# Nanobody mutations against a DUF1284 domain-containing protein

The target is a DUF1284 domain-containing protein from *Rhizobium*, and the binder is a nanobody.

Target sequence: MVPVRLRGHHFLCVLTYRGYGYTEPFVENMTRLVGEIEAGRPVILCKGPDDICGGFTQHCRTVSDHDCGQPHTREMDQTAVEAINALVPVQSGEPFVMDAAMIAALRSGFADNSIRKACLRCSWSDFCTQIAREEYADVKLFET

Starting nanobody: EVQLVESGGGLVQAGGSLRLSCVASGILEKYHMLAWYRQPPGNERDWVATIAGSNTLYADSVKGRFTVSRDNAKNTLYLQMNSLEPEDTATYYCWDYRRGIWGQGTLVTVSS

Modelled complex:
């Protein structure tokens, strides 16, 4: 099965995903990908825009100022990889399955802020913090 | 271009209520993520509440007292603030996650 390509900081974003995003096509794409990850589709670390970014169409860019290719977004990815490397095999270069135990470990580190240095540069950070404080209620990945 | 204009701020006594409005000049859609932030005097902006589709989330300090809602036909985001406390005194801003823009703010002063 072709793995889902995830950039570094998106390994954090999937932990709190509750069906929100920049545009309807973005949300439809991310919801599908998260469901496939939960069902056992392997993931692989990529540099730059990933399959979640692939939900940005020409229409999405005309109604949003977000640009997945910007240098600060690549810096967020590097910071995220450094933070999560001990918990998930992102630097192996090989696809892997994000199972419930792995997601639980990431969520624990997310809740105590030990892996969230990349989120300091994200305008969504407060929203995601509150989801973790509510113990990940209604998330789309391994709902608790 | 899209602009956000807050209104409804003012002076209110502790225990009182206010409803803030934020009018967007563009079209609001189902997935248009919007938030309220507040900046107490001499402090940084603090997150208050977010609405995105059916998702509403609140900071612990306001949960149970504040309600965020929106009327897409009027392109308006609302914040209903009940049981106001002096520590709720701040300039309240709306934030559009999609476009990365802030409103100009509306001042709320809660007297004891």
């Amino acid at each position: 099965m072709v793995p889902v390509r995830l950039r570094g900081h998106h390994f954090l974003c999937v932990l709190t995903y509750r069906g929100y995003g920049y545009t309807e096509p973005f949300v439809e794409n991310m919801t599908r990908l998260v469901g496939e990850i939960e069902a056992g589709r392997p993931v692989i670390l990529c540099k730059g825009p990933d399959d979640i970014c692939g939900g940005f169409t020409q229409h999405c860019r005309t109604v949003s100022d977000h640009d997945c290719g910007q240098p600060h977004t690549r810096e967020m990815d590097q910071t995220a990889v450094e933070a999560i490397n001990a918990l998930v095999p992102v630097q192996s270069g090989e696809p892997f399955v994000m199972d419930a135990a792995m997601i639980a470990a990431l969520r624990s580190g997310f809740a105590d802020n030990s892996i969230r240095k990349a989120c300091l540069r994200c305008s969504w950070s407060d929203f995601c913090t509150q989801i973790a404080r509510e113990e990940y209620a209604d998330v789309k990945l391994f709902e608790t | 271009e899209v602009q956000l204009v807050e209104s409804g701020g003012g002076l209110v006594q502790a225990g009182g209520s206010l409803r803030l409005s934020c009018v967007a000049s563009g079209i609001l859609e189902k997935y248009h993520m919007l938030a309220w932030y507040r900046q107490p005097p001499g402090n940084e902006r603090d997150w208050v509440a977010t609405i995105a589709g059916s998702n509403t989330l609140y900071a612990d300090s306001v949960k149970g007292r504040f309600t965020v809602s929106r009327d897409n036909a009027k392109n308006t985001l609302y914040l209903q603030m009940n049981s106001l406390e002096p520590e709720d005194t701040a300039t309240y801003y709306c934030w559009d996650y999609r476009r990365g823009i802030w409103g100009q703010g509306t001042l709320v002063t809660v007297s004891s």

All structures and effects on this page were computed from modelled interfaces; none was measured in an experiment. Residues are numbered sequentially along each chain, not by an antibody scheme.

## The site

The nanobody was modelled against a mostly greasy patch edged with polar and charged groups. At its center were the target's Trp124 and Phe127, with Ile131 further along the same helix. The binder's Met33, Thr50, Leu57 and Tyr97 packed there, with Met33 also touching target Tyr20. At one edge, binder Asn55 hydrogen-bonded to target Arg18, both to its side chain and to its backbone. At another, binder Tyr31 lay against target Glu24 and Val27, while Arg98 sat by Tyr22, Val63 and Ser64. The framework added polar contacts: Tyr37 to target Asp126, Asp60 to Gln130, and a salt bridge from Lys63 to Glu134.

## Valine in place of Arg98

This CDR3 mutation was computed to be favorable, and it was carried forward. Arg98 had hydrogen-bonded through its side chain to the backbone of target Tyr22, and had packed on Val63 and Ser64. Val98 gave up that side-chain bond but packed on Tyr22 and Ser64, and its own backbone kept a hydrogen bond to Ser64. Elsewhere, binder Glu29 gained a hydrogen bond to target His59. A likely reason is that a compact, uncharged side chain suited this spot better than a long, charged one.

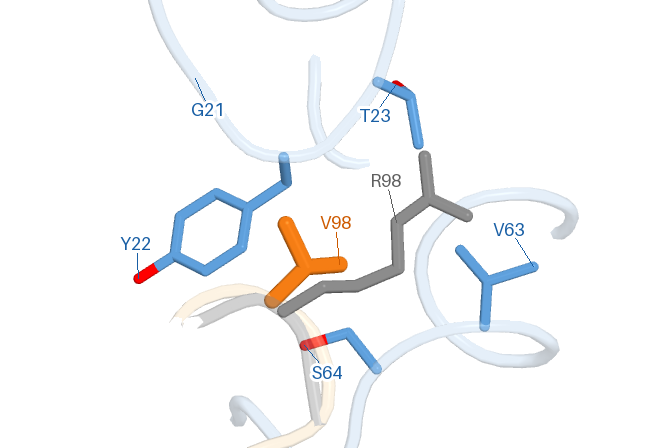
Valine in place of Arg98, near target residues Tyr22, Val63 and Ser64; the old side chain is gray, the new one orange and the target's residues blue. In every panel, a dashed line is a polar contact in that particular model; the text follows the consensus of the predictions, so the two can differ.

## Histidine in place of Asn55

In CDR2, this mutation was expected to hurt, so Asn55 stayed. Asn55 had held target Arg18 by two hydrogen bonds, one to its side chain and one to its backbone. His55 lost both and packed on Tyr20 instead. The hydrogen bonds from Glu29 to His59 and from the backbone of Val98 to Ser64 disappeared too. Swapping polar contacts with Arg18 for packing on a tyrosine was probably a poor trade.

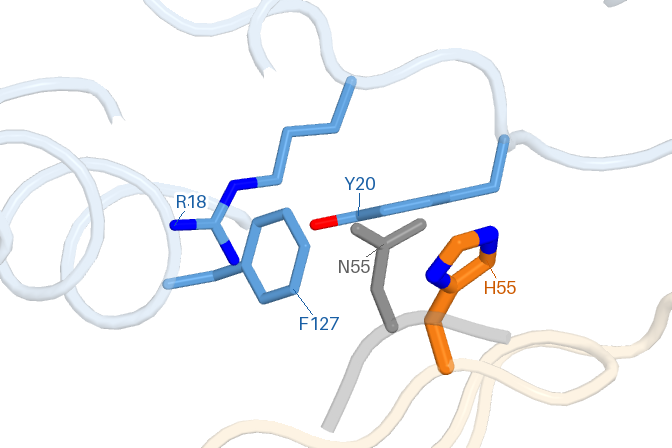
Histidine in place of Asn55, near target residues Arg18 and Tyr20.

## Histidine in place of Tyr31

Predicted affinity was higher for this CDR1 mutant, which became the running best. Tyr31 had packed on target Glu24 and Val27; His31 packed on neighboring Thr23. Several binder residues shifted with it: Met33 reached Gly21, and Trp47 and Tyr97 both packed on Phe127, while Leu57 let go of Gln130. The smaller, more polar ring may have suited this partly polar edge, though the added packing on Phe127 could have mattered as much.

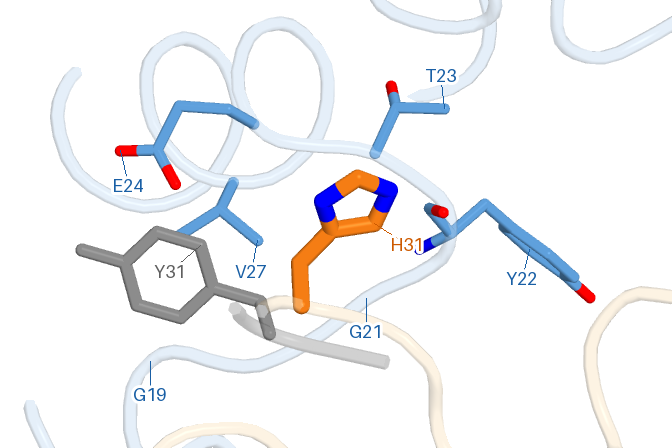
Histidine in place of Tyr31, near target residues Thr23, Glu24 and Val27.

## Histidine in place of Asn55, with His31 present

The same mutation was tried again on the new background, and it ranked far lower than the running best, which was kept. This time His55 did hydrogen-bond to the side chain of target Arg18, and it packed on both Arg18 and Tyr20. What it lacked was Asn55's bond to the Arg18 backbone. Trp47 and Tyr97 also lost their packing on Phe127. The missing backbone bond was common to both histidine mutants, and may be part of the reason they fell behind.

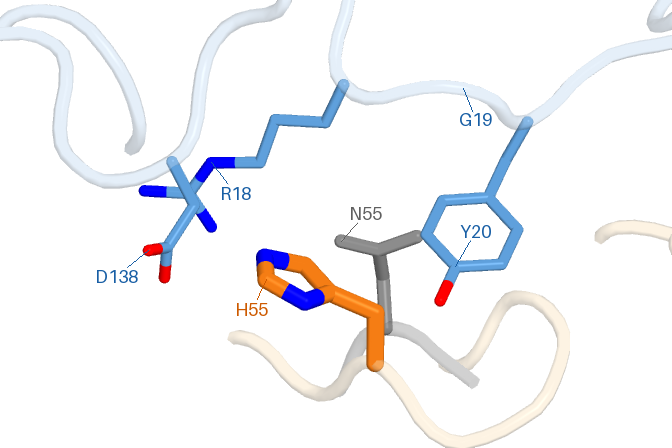
Histidine in place of Asn55 on the His31 background, near target residues Arg18 and Tyr20.

## Valine in place of Met33

This CDR1 mutation was computed to be strongly unfavorable, and Met33 was retained. Met33 had touched target Tyr20, Gly21, Trp124 and Phe127. Val33 kept all of these but Gly21. The wider changes were larger: Asn55 lost both bonds to Arg18 and bonded to Tyr20 instead, and Trp47 left Phe127, although Ala52 gained contacts with Tyr20 and Phe127. Valine is shorter than methionine, and probably filled the greasy center less well.

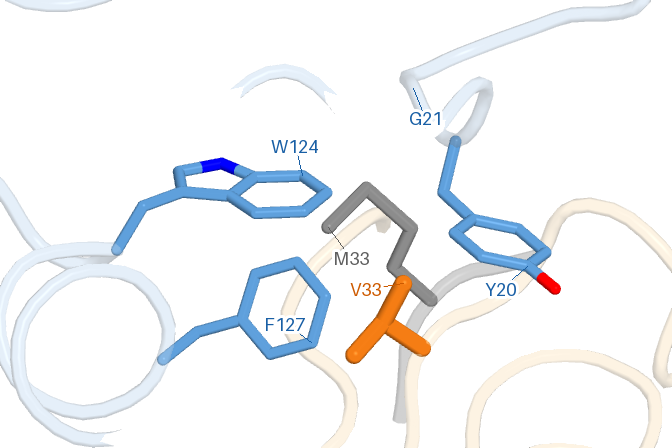
Valine in place of Met33, near target residues Tyr20, Gly21, Trp124 and Phe127.

## Threonine in place of Arg99

Predicted affinity was lower with this CDR3 mutation, and the running best did not change. Neither side chain did much at the interface: Arg99 only skirted target Val63, Ser64 and Asp65, and Thr99 stayed just as loosely near Val63 and Asp65. Trp47 and Tyr97 lost their packing on Phe127, while Leu57 regained Gln130. Losing a positive charge near Asp65 may have cost something, but the local contacts explain little of the result.

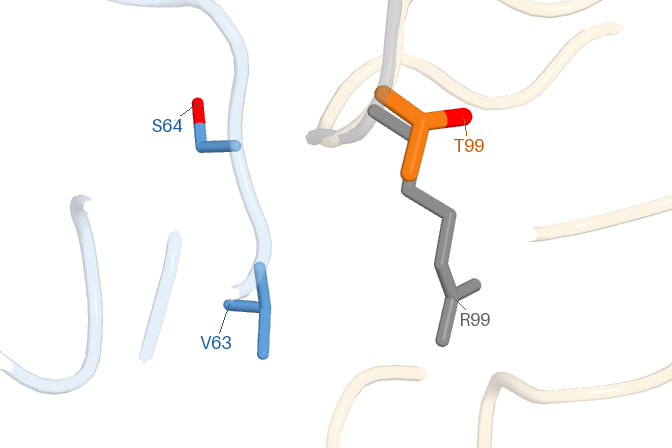
Threonine in place of Arg99, near target residues Val63 and Ser64.

## Tyrosine in place of Glu29

The mutant ranked lower than the running best, so Glu29 remained. That is surprising from the local contacts alone. Glu29 had been only loosely placed near target His59, whereas Tyr29 hydrogen-bonded to His59 and packed on Val63. Against those gains, Trp47 and Tyr97 lost Phe127. Glutamate's negative charge may have been useful near a histidine, but the contacts do not settle the matter.

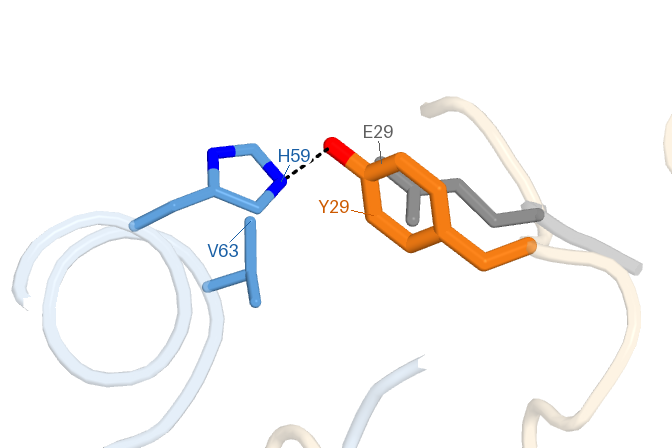
Tyrosine in place of Glu29, near target residues His59 and Val63.

## Phenylalanine in place of Leu57

A large drop in predicted affinity followed this CDR2 mutation, which was not kept. Leu57 had packed on target Phe127 and Ile131. The model of the mutant was too uncertain for its contacts to be read. One possible reason is size: phenylalanine's ring is bulkier than leucine's side chain and may not have fitted the same space.

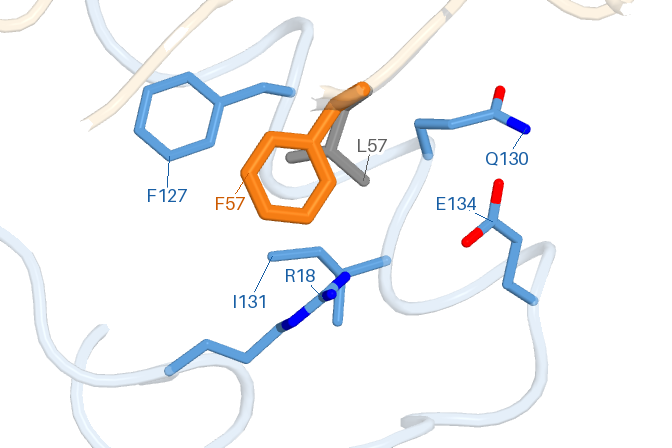
Phenylalanine in place of Leu57, laid onto the earlier design's pose, near target residues Phe127, Gln130 and Ile131.

## Isoleucine in place of Tyr97

This CDR3 mutation was expected to hurt badly, and Tyr97 was kept. Tyr97 had packed on target Ser123, Trp124 and Phe127; Ile97 held on to Trp124 alone. Met33 also lost Gly21, and Asn55 lost its bond to the Arg18 backbone. Isoleucine is greasy but has no aromatic ring, and probably could not cover the target's aromatic pair as tyrosine did.

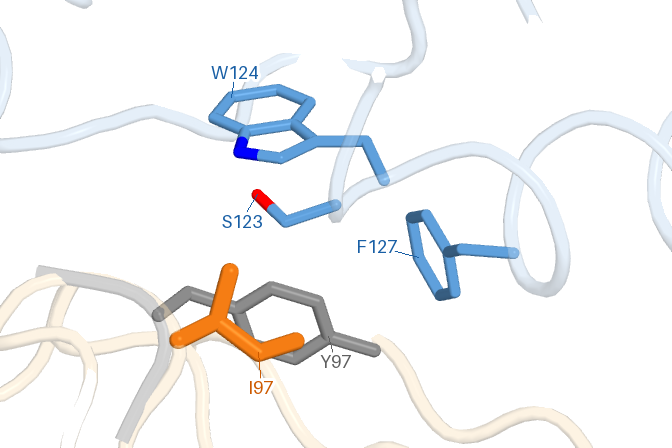
Isoleucine in place of Tyr97, near target residues Ser123, Trp124 and Phe127.

## Glutamine in place of Asn55

Here too the computed effect was unfavorable, and Asn55 stayed in place. Gln55 carried the same amide on a longer side chain. It still packed on target Arg18 and hydrogen-bonded to its side chain, but the bond to the Arg18 backbone was gone. Met33 lost Gly21, and Trp47 and Tyr97 lost Phe127. The extra length may have spoiled asparagine's double hold on Arg18.

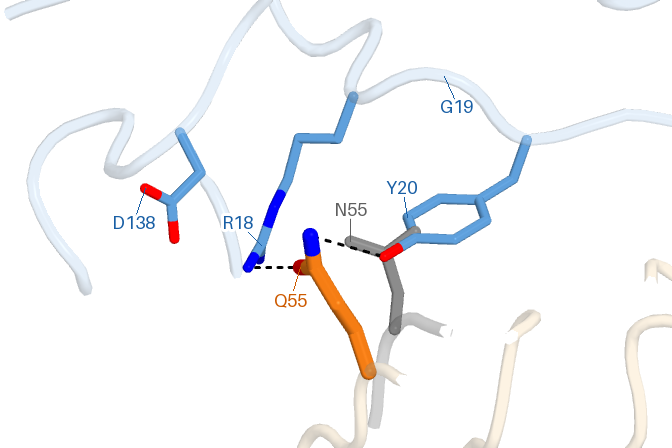
Glutamine in place of Asn55, near target residues Arg18 and Tyr20.

## Alanine in place of Leu57

Trimming this side chain was predicted to lower affinity, and Leu57 was retained. Ala57 still packed on target Phe127, and touched Gln130, but it no longer reached Ile131. Trp47 and Tyr97 lost Phe127, and Asn55 lost its bond to the Arg18 side chain. Alanine probably left too little greasy surface here.

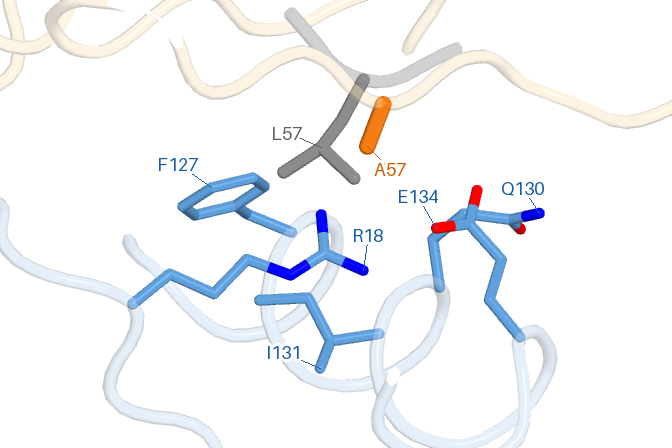
Alanine in place of Leu57, near target residues Phe127, Gln130 and Ile131.

## Arginine in place of Ala52

This CDR2 mutant ranked far lower, and the running best stood. Small Ala52 had packed on target Tyr20. No reliable arrangement was modelled for Arg52, so its contacts cannot be compared. A long, charged side chain was probably hard to fit where a methyl group had been enough.

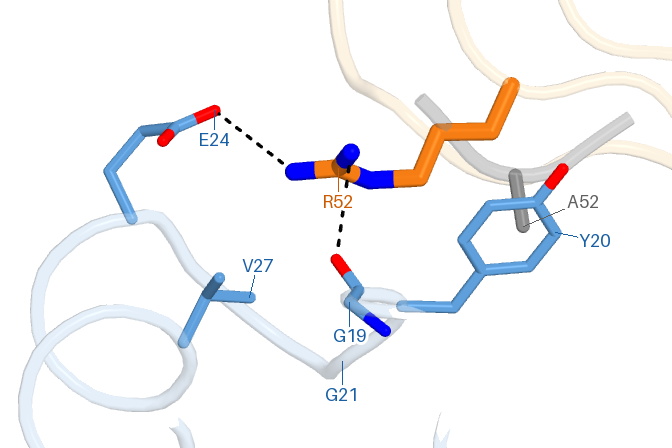
Arginine in place of Ala52, near target residues Tyr20, Gly21 and Glu24.

## Asparagine in place of Val98

This second mutation at position 98 was computed to be favorable and was carried forward. Val98 had packed on target Tyr22, with a backbone hydrogen bond to Ser64. Asn98 kept both, packed on Ser64, and added a side-chain hydrogen bond to the Tyr22 backbone and a backbone-to-backbone bond with Asp65. Glu29 now packed on Val63, and Met33 exchanged Tyr20 for Tyr22. Asparagine probably did well by being both compact and polar: it restored the kind of bond Arg98 had made, without the charge or length.

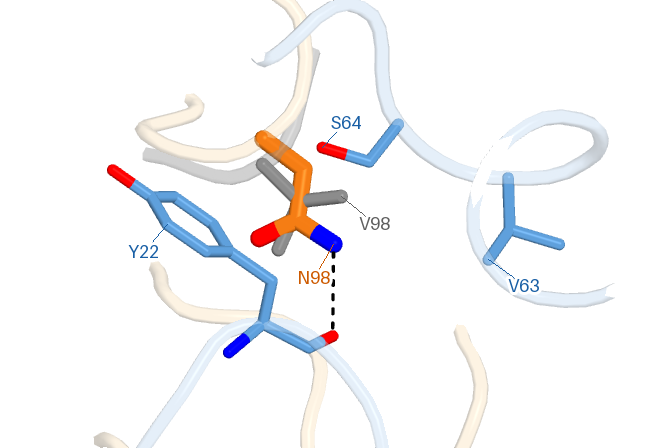
Asparagine in place of Val98, near target residues Tyr22, Val63 and Ser64.

## Leucine in place of Tyr58

Almost no change was predicted for this CDR2 mutation, and Tyr58 was kept. Both Tyr58 and Leu58 sat at the margin, only just within reach of target Gln130. With so little contact to gain or lose, a neutral result makes sense.

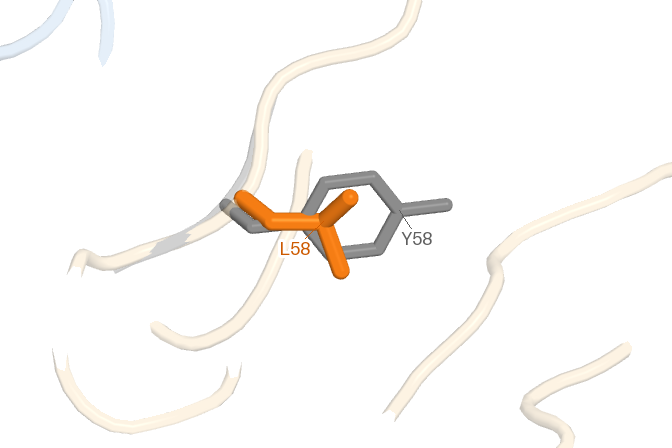
Leucine in place of Tyr58, at the margin of the interface, with no target residue close enough to be drawn.

## Alanine in place of Thr50

The mutant was computed to be much worse than the running best, and Thr50 stayed. Thr50 had packed on target Phe127. The mutant's pose was too uncertain to show what replaced that contact. Alanine is smaller and lacks threonine's hydroxyl, but one lost contact hardly accounts for so large a drop.

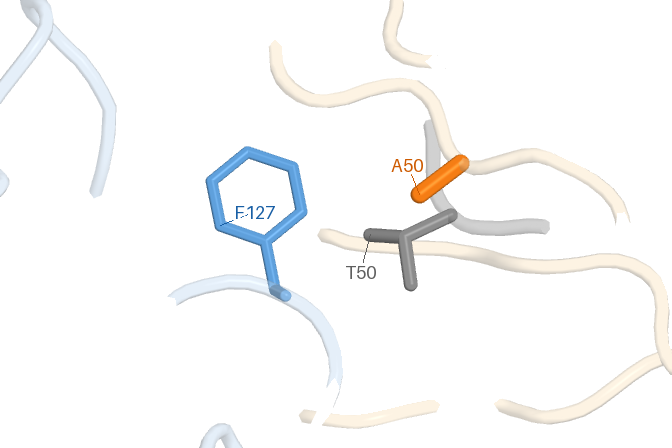
Alanine in place of Thr50, near target residue Phe127.

## The final design

The overall best was the asparagine 98 mutant, which differed from the start by histidine at 31 and asparagine at 98. Its predicted affinity was far higher than that of the starting nanobody.

Final nanobody: EVQLVESGGGLVQAGGSLRLSCVASGILEKHHMLAWYRQPPGNERDWVATIAGSNTLYADSVKGRFTVSRDNAKNTLYLQMNSLEPEDTATYYCWDYNRGIWGQGTLVTVSS

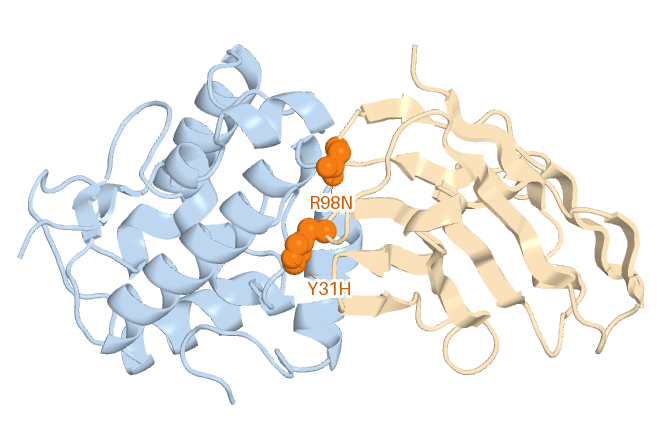
The whole final complex, with the target in pale blue, the binder in pale orange, and the side chains at positions 31 and 98 as orange spheres.

## What this target wants from a binder

The predictions favor a greasy, well-filled center over target Trp124 and Phe127. Binder position 97 calls for an aromatic side chain such as tyrosine, and position 33 for a long, flexible one such as methionine. Position 57 favors leucine, since both the larger phenylalanine and the smaller alanine ranked lower. Threonine is the better choice at 50, for reasons that remain unclear.

Around that center, the predictions favor small, well-placed polar groups. Asparagine at 55 held both the side chain and the backbone of target Arg18, and neither histidine nor glutamine matched it. At 98, compact side chains beat arginine, and asparagine's added hydrogen bonding beat valine. Histidine at 31 suited the edge near Thr23 and Glu24 better than tyrosine did.

Bulk and charge at 52 are best avoided, as is replacing Glu29 or Arg99 on local contacts alone. Position 58 appears tolerant, at least of leucine. The polar contacts of Tyr37, Asp60 and Lys63 persisted in the final model, but those residues were never varied, so their importance is untested.